# Substitutions in a nanobody against a HicB family protein

Target, a HicB family protein from a Verrucomicrobiaceae bacterium (possibly a single domain of it): MVMKTYILIIEGDAVSGYSAYFPDVLGCVTAGDSLDEIRRLAAEALALHLEGDTAPPARSLAEILADPEVASDLDGSELYVPVAYDAEQFAAA

Starting nanobody, numbered sequentially along the chain, as is the target: QVQLVESGGGSVQAGGSLRLSCAASGYTDSIKWMGWFRQAPGKEREGVAALYTRSGRAYYADSVKGRFTVSLDNAKNTVYLQMNSLKPEDTALYYCAASSDLAMNAYVSGGWDYWGQGTQVTVSA

Predicted starting complex, target first:
């Protein structure tokens, strides 16, 4: 079992609605009305997005925040949530 | 049950700007994401931008980040794509898309439920 941990960046709030993306998994987006909902949907979206593919490199939070292309998009209101993915669940077959 | 109609395409010289509009009608209460795709001749359709309709938060493909801005007028159910600093490689048929799903791959067409007819953008050198 090889677990990779991708950082989910969550934007918004309970009033305006939450949306989120993975800096290291391009195009994988989620939205939801609560933090519990968006964390669950993000984990599902991540697994479906990577199904059958080589999992991309997963950067630490510190590495992501040091990336100027990511940092330029941030306004200081974001939440950062680690999301685990079992990179071997499809490769072991 | 949702119709999307794009407008605003045209021809412009490199460095110019265009603004595309996409009006949504029908059963629009279920729409969670609206976005833009494009397809150049001989290439696969690619995602350009996606916007969560409740919050107005937007996400962009790297190739257009900083140059394109998507926005939503909720009162009119209309999404816009402001395209600045246009390059010849931006030449494509641009499609509006909408999804009722909360989680999706914004840059792959398979996650989007509704599509417009497309509007042509041509950028000459």
């Amino acid at each position: 079992m090889v677990m990779k941990t991708y950082i989910l960046i969550i934007e918004g709030d309970a009033v305006s609605g939450y949306s989120a993306y993975f800096p290291d998994v391009l195009g994988c987006v989620t939205a939801g009305d609560s933090l519990d909902e968006i964390r669950r949907l993000a984990a599902e979206a991540l697994a479906l997005h990577l199904e059958g593919d080589t999992a991309p490199p997963a950067r630490s939070l510190a590495e992501i925040l040091a990336d100027p292309e990511v940092a330029s998009d941030l306004d200081g209101s974001e939440l950062y949530v680690p999301v685990a993915y079992d990179a071997e669940q499809f490769a072991a077959a | 049950q949702v119709q999307l109609v794009e407008s605003g395409g045209g021809s412009v010289q490199a460095g110019g700007s265009l603004r595309l509009s996409c009006a949504a009608s029908g059963y629009t209460d279920s729409i969670k994401w609206m976005g833009w795709f494009r397809q150049a001749p001989g290439k696969e359709r690619e995602g350009v931008a996606a916007l969560y309709t409740r919050s107005g938060r937007a996400y962009y493909a790297d190739s257009v980040k900083g140059r394109f801005t998507v926005s939503l007028d909720n009162a009119k159910n209309t999404v816009y794509l402001q395209m600045n600093s246009l390059k010849p490689e931006d030449t494509a048929l641009y499609y509006c898309a909408a999804s009722s799903d909360l989680a999706m791959n914004a840059y792959v067409s398979g996650g989007w439920d509704y599509w417009g007819q497309g509007t042509q953008v041509t950028v000459s050198a």

All structures and effects described here come from computer predictions assessed at the interface, not from measurements.

1. Q: In the nanobody's CDR3, Asn105 rests against the target's His49 and hydrogen-bonds to it. What does changing asparagine 105 to serine do? A: Computed binding is about the same, so the starting design remains the current lead. Serine keeps both interactions with His49, suggesting that a smaller polar group can do this job.

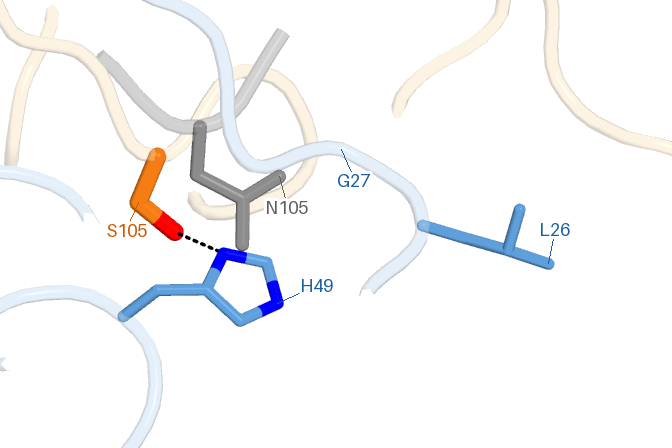
Asparagine 105 to serine near the target's Leu26, Gly27 and His49, with the old side chain gray, the new one orange and target residues blue. These views use one predicted model apiece and draw its polar contacts as dashes; a bond that most other predictions lack is treated as absent in the text.

2. Q: Met104, also in CDR3, forms a backbone-to-backbone hydrogen bond with the target's Val29. What follows from methionine 104 to alanine? A: The modelled interface is essentially unchanged, and the current lead stays. Alanine makes the same backbone bond, so the long methionine side chain probably contributes little.

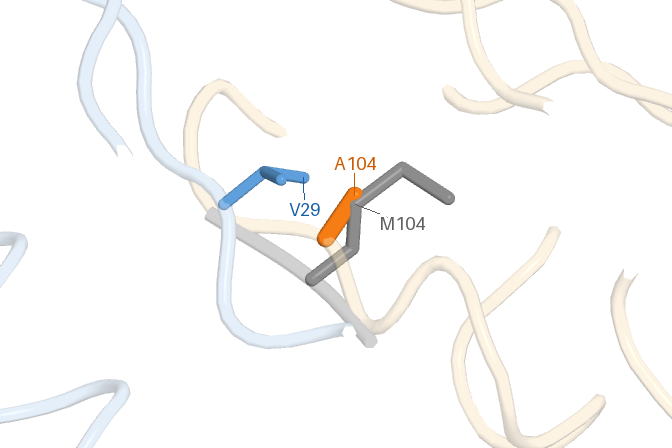
Methionine 104 to alanine, beside the target's Val29.

3. Q: Tyr59 in CDR2 hydrogen-bonds to the target's Glu11 and Ser19 and lies against Ser19, Tyr21 and Val29. How does tyrosine 59 to leucine fare? A: Computed binding goes down, and the substitution is dropped. Leucine still touches Tyr21 and Val29 but cannot make the hydrogen bonds. This patch of strands appears to need a polar tip as well as hydrophobic cover.

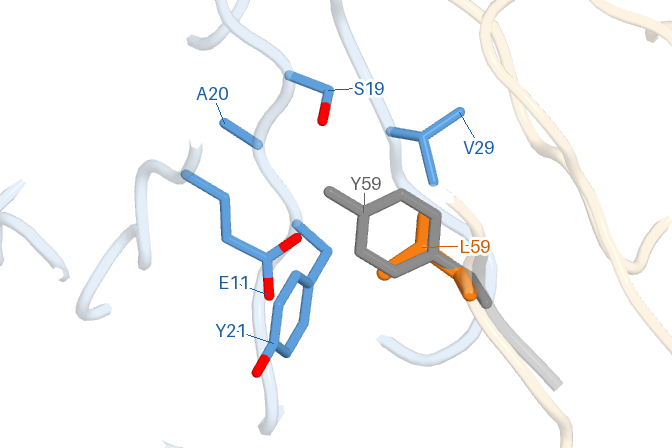
Tyrosine 59 to leucine, with the target's Glu11, Ser19, Tyr21 and Val29.

4. Q: Arg57 in CDR2 forms salt bridges with the target's Glu11 and Asp75. What is the effect of arginine 57 to lysine? A: The design is about as good a predicted binder as the current lead, which is retained. Lysine preserves the positive charge and the bridge to Glu11. The bridge to Asp75 disappears and seems dispensable.

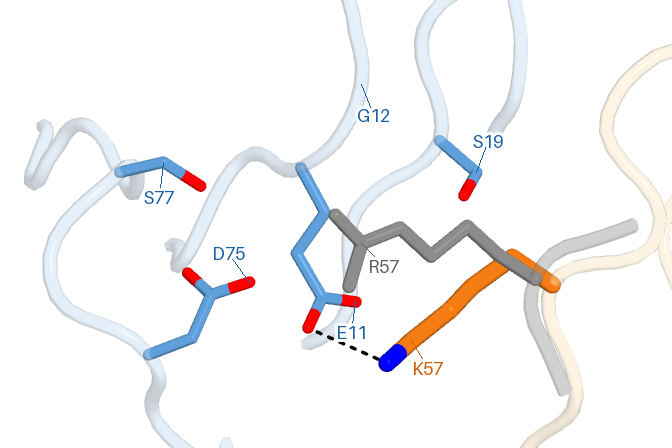
Arginine 57 to lysine, with the target's Glu11 and Asp75.

5. Q: Tyr59 bonds to the target's Glu11 and Ser19, while CDR3's Leu102 pairs its backbone with the target's Ala31 and touches Ala31 and Leu41. What happens with tyrosine 59 to asparagine plus leucine 102 to tyrosine? A: The modelled interface deteriorates, and neither is kept. Tyr102 retains the leucine's contacts, adds Gly32 and hydrogen-bonds to Asp33, but Asn59 reaches only Val29. The losses at 59 are the likelier cause, though the pairing prevents a firm verdict.

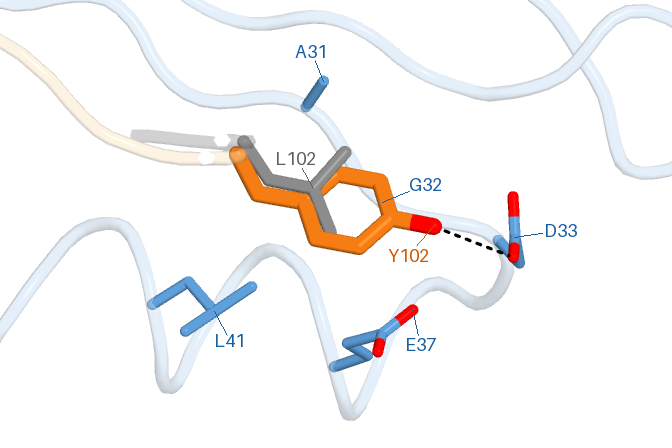
Leucine 102 to tyrosine, with the target's Ala31, Gly32, Asp33 and Leu41.

6. Q: Tyr52 in CDR2 lies across the target's Gly17, Tyr18, Ser19 and Ala31. What comes of tyrosine 52 to isoleucine? A: Computed binding goes down sharply, and the current lead stands. The nanobody can no longer be placed reliably, so there are no new contacts to inspect. A flat ring may suit this surface of mostly small residues better than a short, branched side chain.

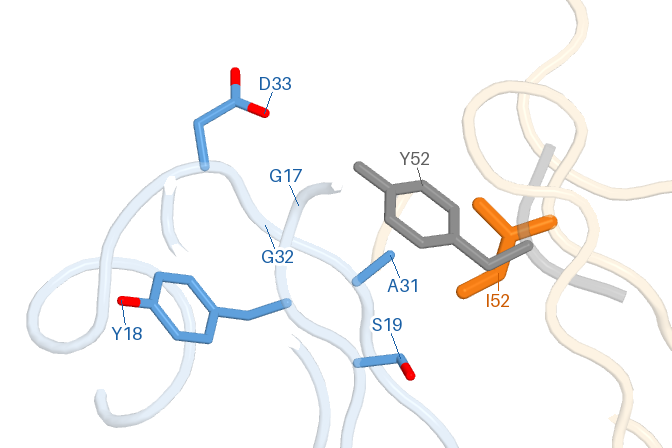
Tyrosine 52 to isoleucine, with the target's Gly17, Tyr18, Ser19 and Ala31.

7. Q: Asn105 hydrogen-bonds to the target's His49. How does a negative charge, asparagine 105 to aspartate, affect things? A: Computed binding holds roughly steady, with no change of lead. Aspartate has nearly the same shape and still touches and bonds to His49, which may be why the charge matters little.

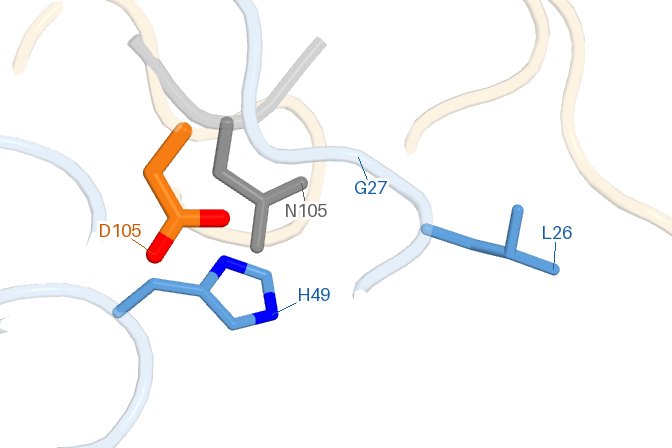
Asparagine 105 to aspartate, near the target's Leu26, Gly27 and His49.

8. Q: Tyr59 spans the target's Glu11, Ser19, Tyr21 and Val29. What results from tyrosine 59 to threonine? A: This design is a poorer predicted binder and is set aside. Threonine only grazes Val29. It has a hydroxyl too, but evidently holds it too close to the backbone to reach Glu11 and Ser19.

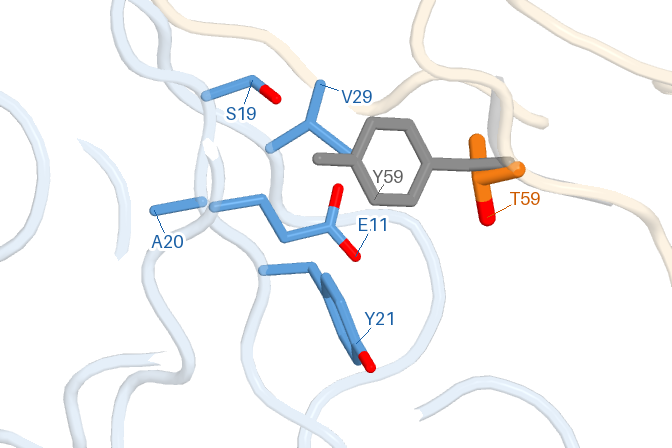
Tyrosine 59 to threonine, with the target's Glu11, Ser19, Tyr21 and Val29.

9. Q: Arg54 in CDR2 bonds to the backbone of the target's Ala14 and Val15, touches Ser16 and Gly17, and forms a salt bridge with Asp33. What about arginine 54 to tryptophan? A: The modelled interface deteriorates, so arginine stays. Tryptophan contacts only Ser16, bonding to its backbone. A rigid, neutral ring probably cannot replace a flexible cation that serves both the loop backbone and an acidic side chain.

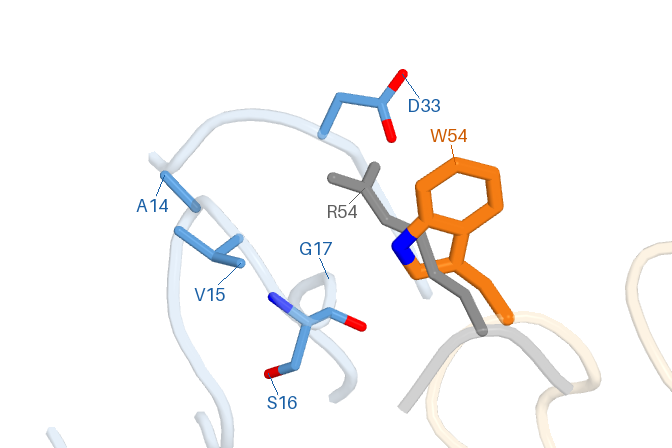
Arginine 54 to tryptophan, with the target's Ala14, Val15, Ser16, Gly17 and Asp33.

10. Q: CDR2's Ser55 just brushes the target's Ser16, Gly17 and Ser19, and Met104 is backbone-bonded to the target's Val29. What do serine 55 to histidine and methionine 104 to tryptophan do together? A: Computed binding goes down steeply, and both are discarded. No trustworthy arrangement of the complex emerges. A bulky ring at 104 might obstruct the backbone pairing, but either substitution could be responsible.

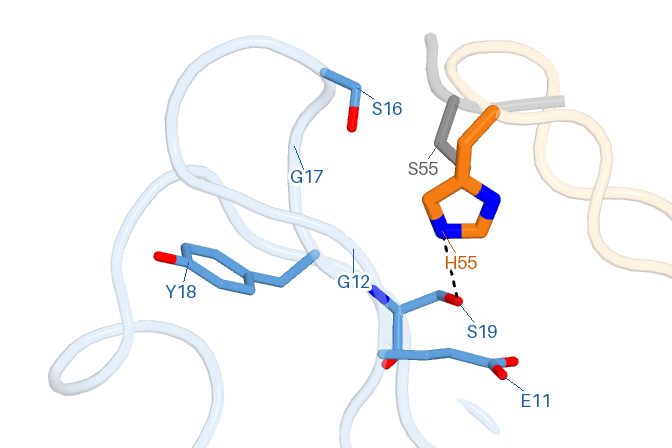
Serine 55 to histidine, with the target's Glu11, Ser16, Gly17 and Ser19.

11. Q: Tyr59 bonds to the target's Glu11 and Ser19, and Leu102 touches the target's Ala31 and Leu41. How does the design fare with tyrosine 59 to phenylalanine and leucine 102 to alanine? A: It is a poorer predicted binder, leaving the current lead in place. Phe59 keeps Tyr21 and Val29 but lacks the bonding hydroxyl, and Ala102 keeps only its backbone bond to Ala31. Both losses may contribute.

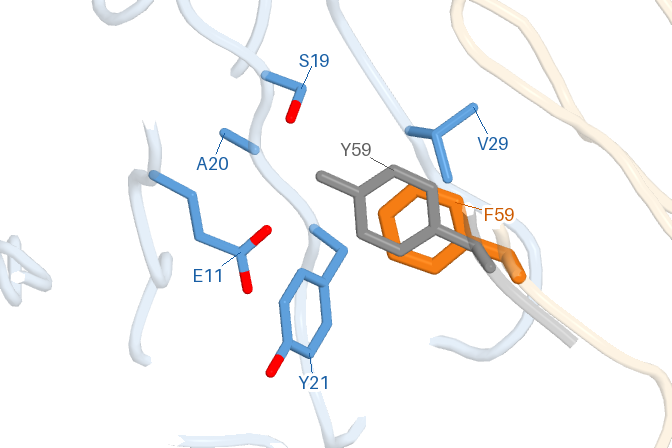
Tyrosine 59 to phenylalanine, with the target's Glu11, Ser19, Tyr21 and Val29.

12. Q: Tyr107 in CDR3 sits against the target's Leu26 and Gly27. What does tyrosine 107 to phenylalanine bring? A: Computed binding goes up, and this design becomes the current lead. The ring touches the same residues, and the nanobody's Met104 now also leans on Val29, although that happens in some poorer designs too. The contacts therefore explain little. Possibly a hydroxyl with no bonding partner on the target is a small burden beside Leu26.

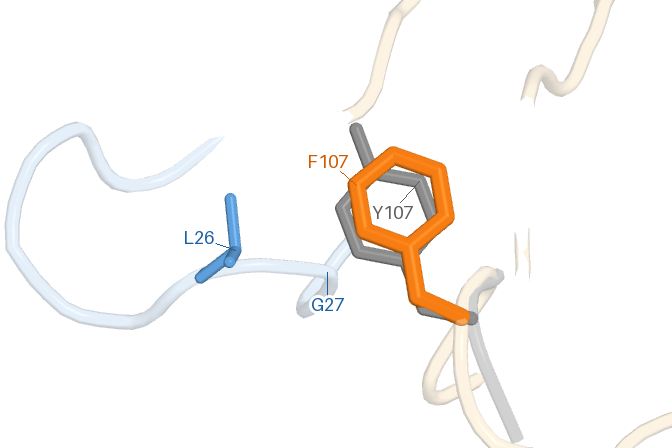
Tyrosine 107 to phenylalanine, beside the target's Leu26 and Gly27.

13. Q: With Phe107 now in place, Ser55 skims the target's Ser16, Gly17 and Ser19, and Tyr59 bonds to Glu11 and Ser19. What follows from serine 55 to valine with tyrosine 59 to leucine? A: The modelled interface deteriorates, and neither is carried forward. Val55 gains contact with Gly12 and Tyr18 and a backbone hydrogen bond to Ser19, while Leu59 again loses the tyrosine's bonds. Leu59 was unfavorable alone, so it may well account for the decline.

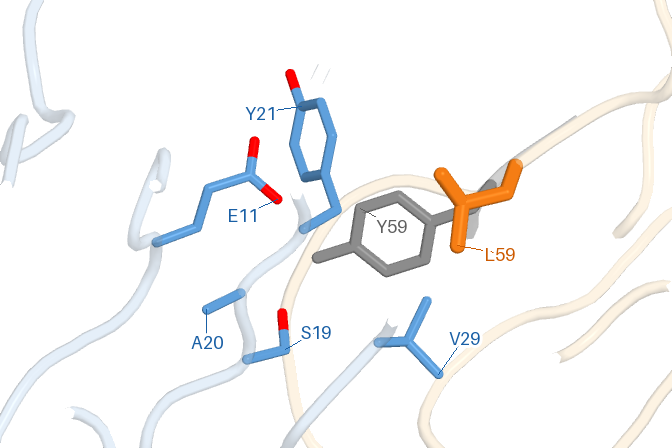
Tyrosine 59 to leucine, with the target's Glu11, Ser19, Tyr21 and Val29.

14. Q: CDR3's Ala106 pairs its backbone with the target's Gly27 and touches Gly27 and Val29, while Tyr59 bonds to Glu11 and Ser19. What is the effect of tyrosine 59 to phenylalanine plus alanine 106 to asparagine? A: Computed binding goes down, so the current lead holds. Asn106 keeps the backbone bond and the Val29 contact. Phe59 loses Glu11 and Ser19, and the nanobody's Trp33 and Tyr52 also shed contacts. The missing hydroxyl is again a suspect, though it is not tested alone.

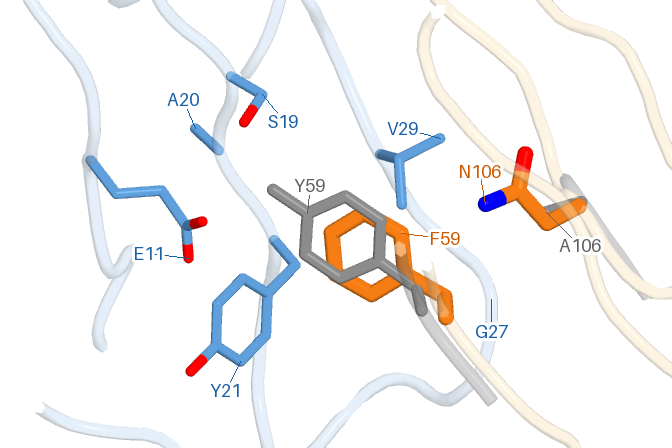
Tyrosine 59 to phenylalanine and alanine 106 to asparagine, with the target's Glu11, Ser19, Tyr21, Gly27 and Val29.

15. Q: Met104 and Ala106 touch and pair backbones with the target's Val29 and Gly27, respectively. What happens with methionine 104 to aspartate and alanine 106 to methionine? A: The design is a far poorer predicted binder and is dropped. Met106 keeps the alanine's contacts, but Asp104 leaves Val29 and touches Leu48, and the nanobody's Leu102 loses its backbone bond to Ala31. A charge in these hydrophobic surroundings plausibly pulls CDR3 off the target's strand, though the larger residue at 106 may share the blame.

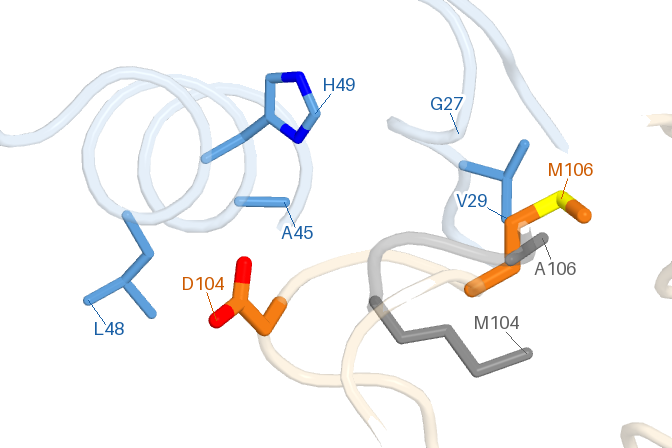
Methionine 104 to aspartate and alanine 106 to methionine, with the target's Gly27, Val29 and Leu48.

16. Q: Tyr52 covers the target's Gly17, Tyr18, Ser19 and Ala31, and Met104 pairs with the target's Val29. What results from tyrosine 52 to glutamine with methionine 104 to glutamate? A: The modelled interface deteriorates severely, and the current lead is unchanged. The nanobody's position is too uncertain to yield contacts. Losing the ring at 52 and placing an acid at 104 both echo earlier large declines, but their shares cannot be separated.

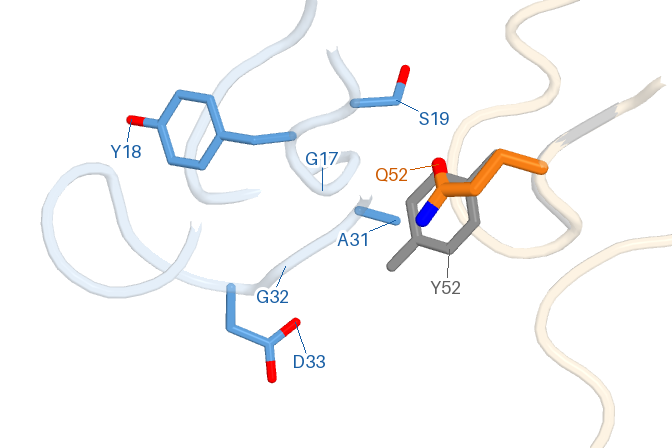
Tyrosine 52 to glutamine, laid onto the earlier design's pose, with the target's Gly17, Tyr18, Ser19 and Ala31.

17. Q: Ser55 lightly touches the target's Ser16, Gly17 and Ser19, and in the current lead Asn105 rests against the target's His49. What comes of serine 55 to arginine and asparagine 105 to glutamine? A: The modelled interface improves, and both join Phe107 in the current lead. Arg55 stretches along Glu11, Gly12, Ser16, Gly17 and Tyr18, forming a salt bridge with Glu11 and hydrogen bonds to Ser19 and the Gly17 backbone. Gln105 simply maintains contact with His49. A long cation filling an underused polar site is the likelier source of the gain, though no design isolates it.

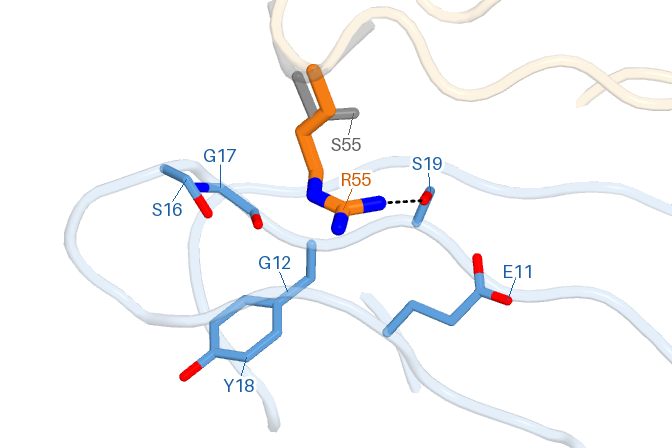
Serine 55 to arginine, with the target's Glu11, Gly12, Ser16, Gly17, Tyr18 and Ser19.

18. Q: Tyr52 now touches the target's Ser19 and Ala31, and Arg55 bonds to Glu11, Gly17 and Ser19. How do tyrosine 52 to leucine and arginine 55 to threonine fare? A: Computed binding goes down, and neither is adopted. Leu52 still reaches Ser19 and Ala31, but Thr55 merely skims Ser16 and Gly17, and the nanobody's Tyr59 loses its bond to Glu11. The vanished arginine network probably matters, and the missing ring may as well.

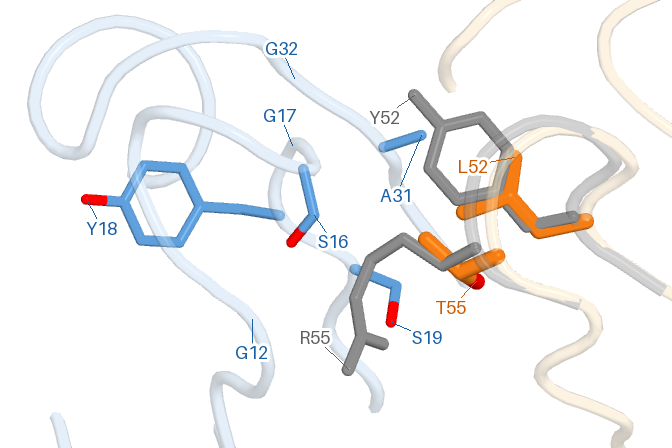
Arginine 55 to threonine and tyrosine 52 to leucine, with the target's Ser16, Gly17, Ser19 and Ala31.

19. Q: Leu102 touches the target's Ala31 and Leu41, and Ala106 is backbone-bonded to the target's Gly27. What do leucine 102 to valine and alanine 106 to serine do? A: The result is a much poorer predicted binder, and both are rejected. Val102 holds Ala31 but falls short of Leu41. Ser106 abandons Gly27 to hydrogen-bond with His49, while the nanobody's Met104 loses its backbone bond to Val29 and Gln105 leaves His49. CDR3 appears to slip out of its strand pairing, though which substitution drives this is unresolved.

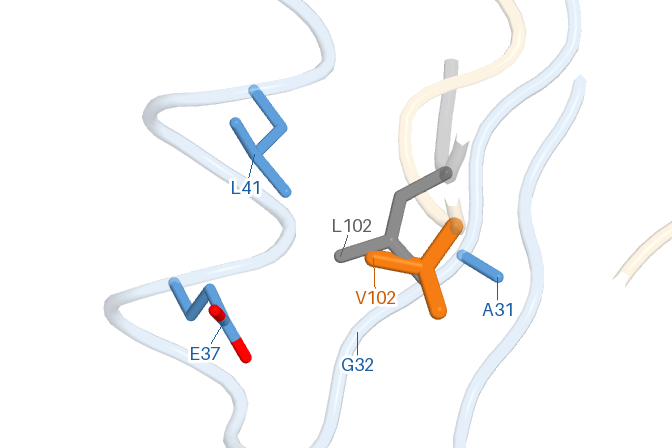
Leucine 102 to valine, with the target's Ala31, Gly32, Glu37 and Leu41.

The best design overall is design 17, which carries serine 55 to arginine, asparagine 105 to glutamine and tyrosine 107 to phenylalanine. It is a far better predicted binder than the start, with moderate confidence in its modelled interface.

Final sequence: QVQLVESGGGSVQAGGSLRLSCAASGYTDSIKWMGWFRQAPGKEREGVAALYTRRGRAYYADSVKGRFTVSLDNAKNTVYLQMNSLKPEDTALYYCAASSDLAMQAFVSGGWDYWGQGTQVTVSA

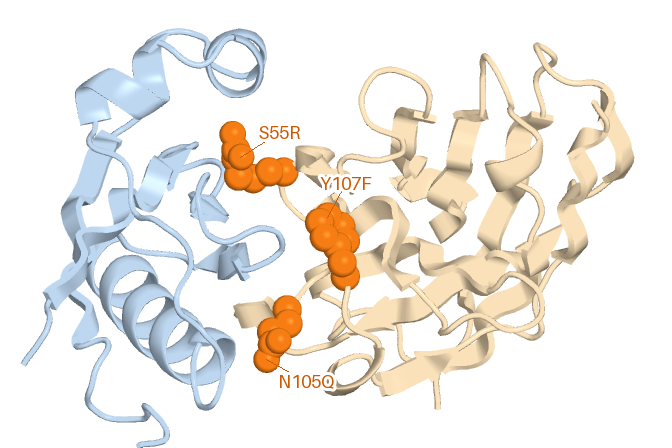
The whole final complex, with the target pale blue, the nanobody pale orange and side chains that differ from the start as orange spheres.

For this target, the predictions favor a CDR3 whose backbone at 102, 104 and 106 pairs with the target's Ala31, Val29 and Gly27. They favor a side chain at 102 long enough to reach Leu41, methionine or alanine at 104, alanine at 106, and phenylalanine over tyrosine at 107. Position 105 tolerates several polar residues beside the target's His49. The nanobody's Trp33, on the target's Val29 to Ala31, and Lys65, bridging to Asp73, are also in the final interface but are never varied.

In CDR2, the predictions favor tyrosine at 52 and at 59, where its hydroxyl reaches the target's Glu11 and Ser19. They also favor long, positive side chains: arginine at 54 for Asp33 and the nearby loop backbone, probably arginine at 55, and arginine or lysine at 57, both facing Glu11. They argue against replacing either tyrosine, giving up the charge at 54, or disturbing the CDR3 backbone pairing. Acidic or very bulky residues at 104 also look best avoided, although these are seen only alongside other substitutions.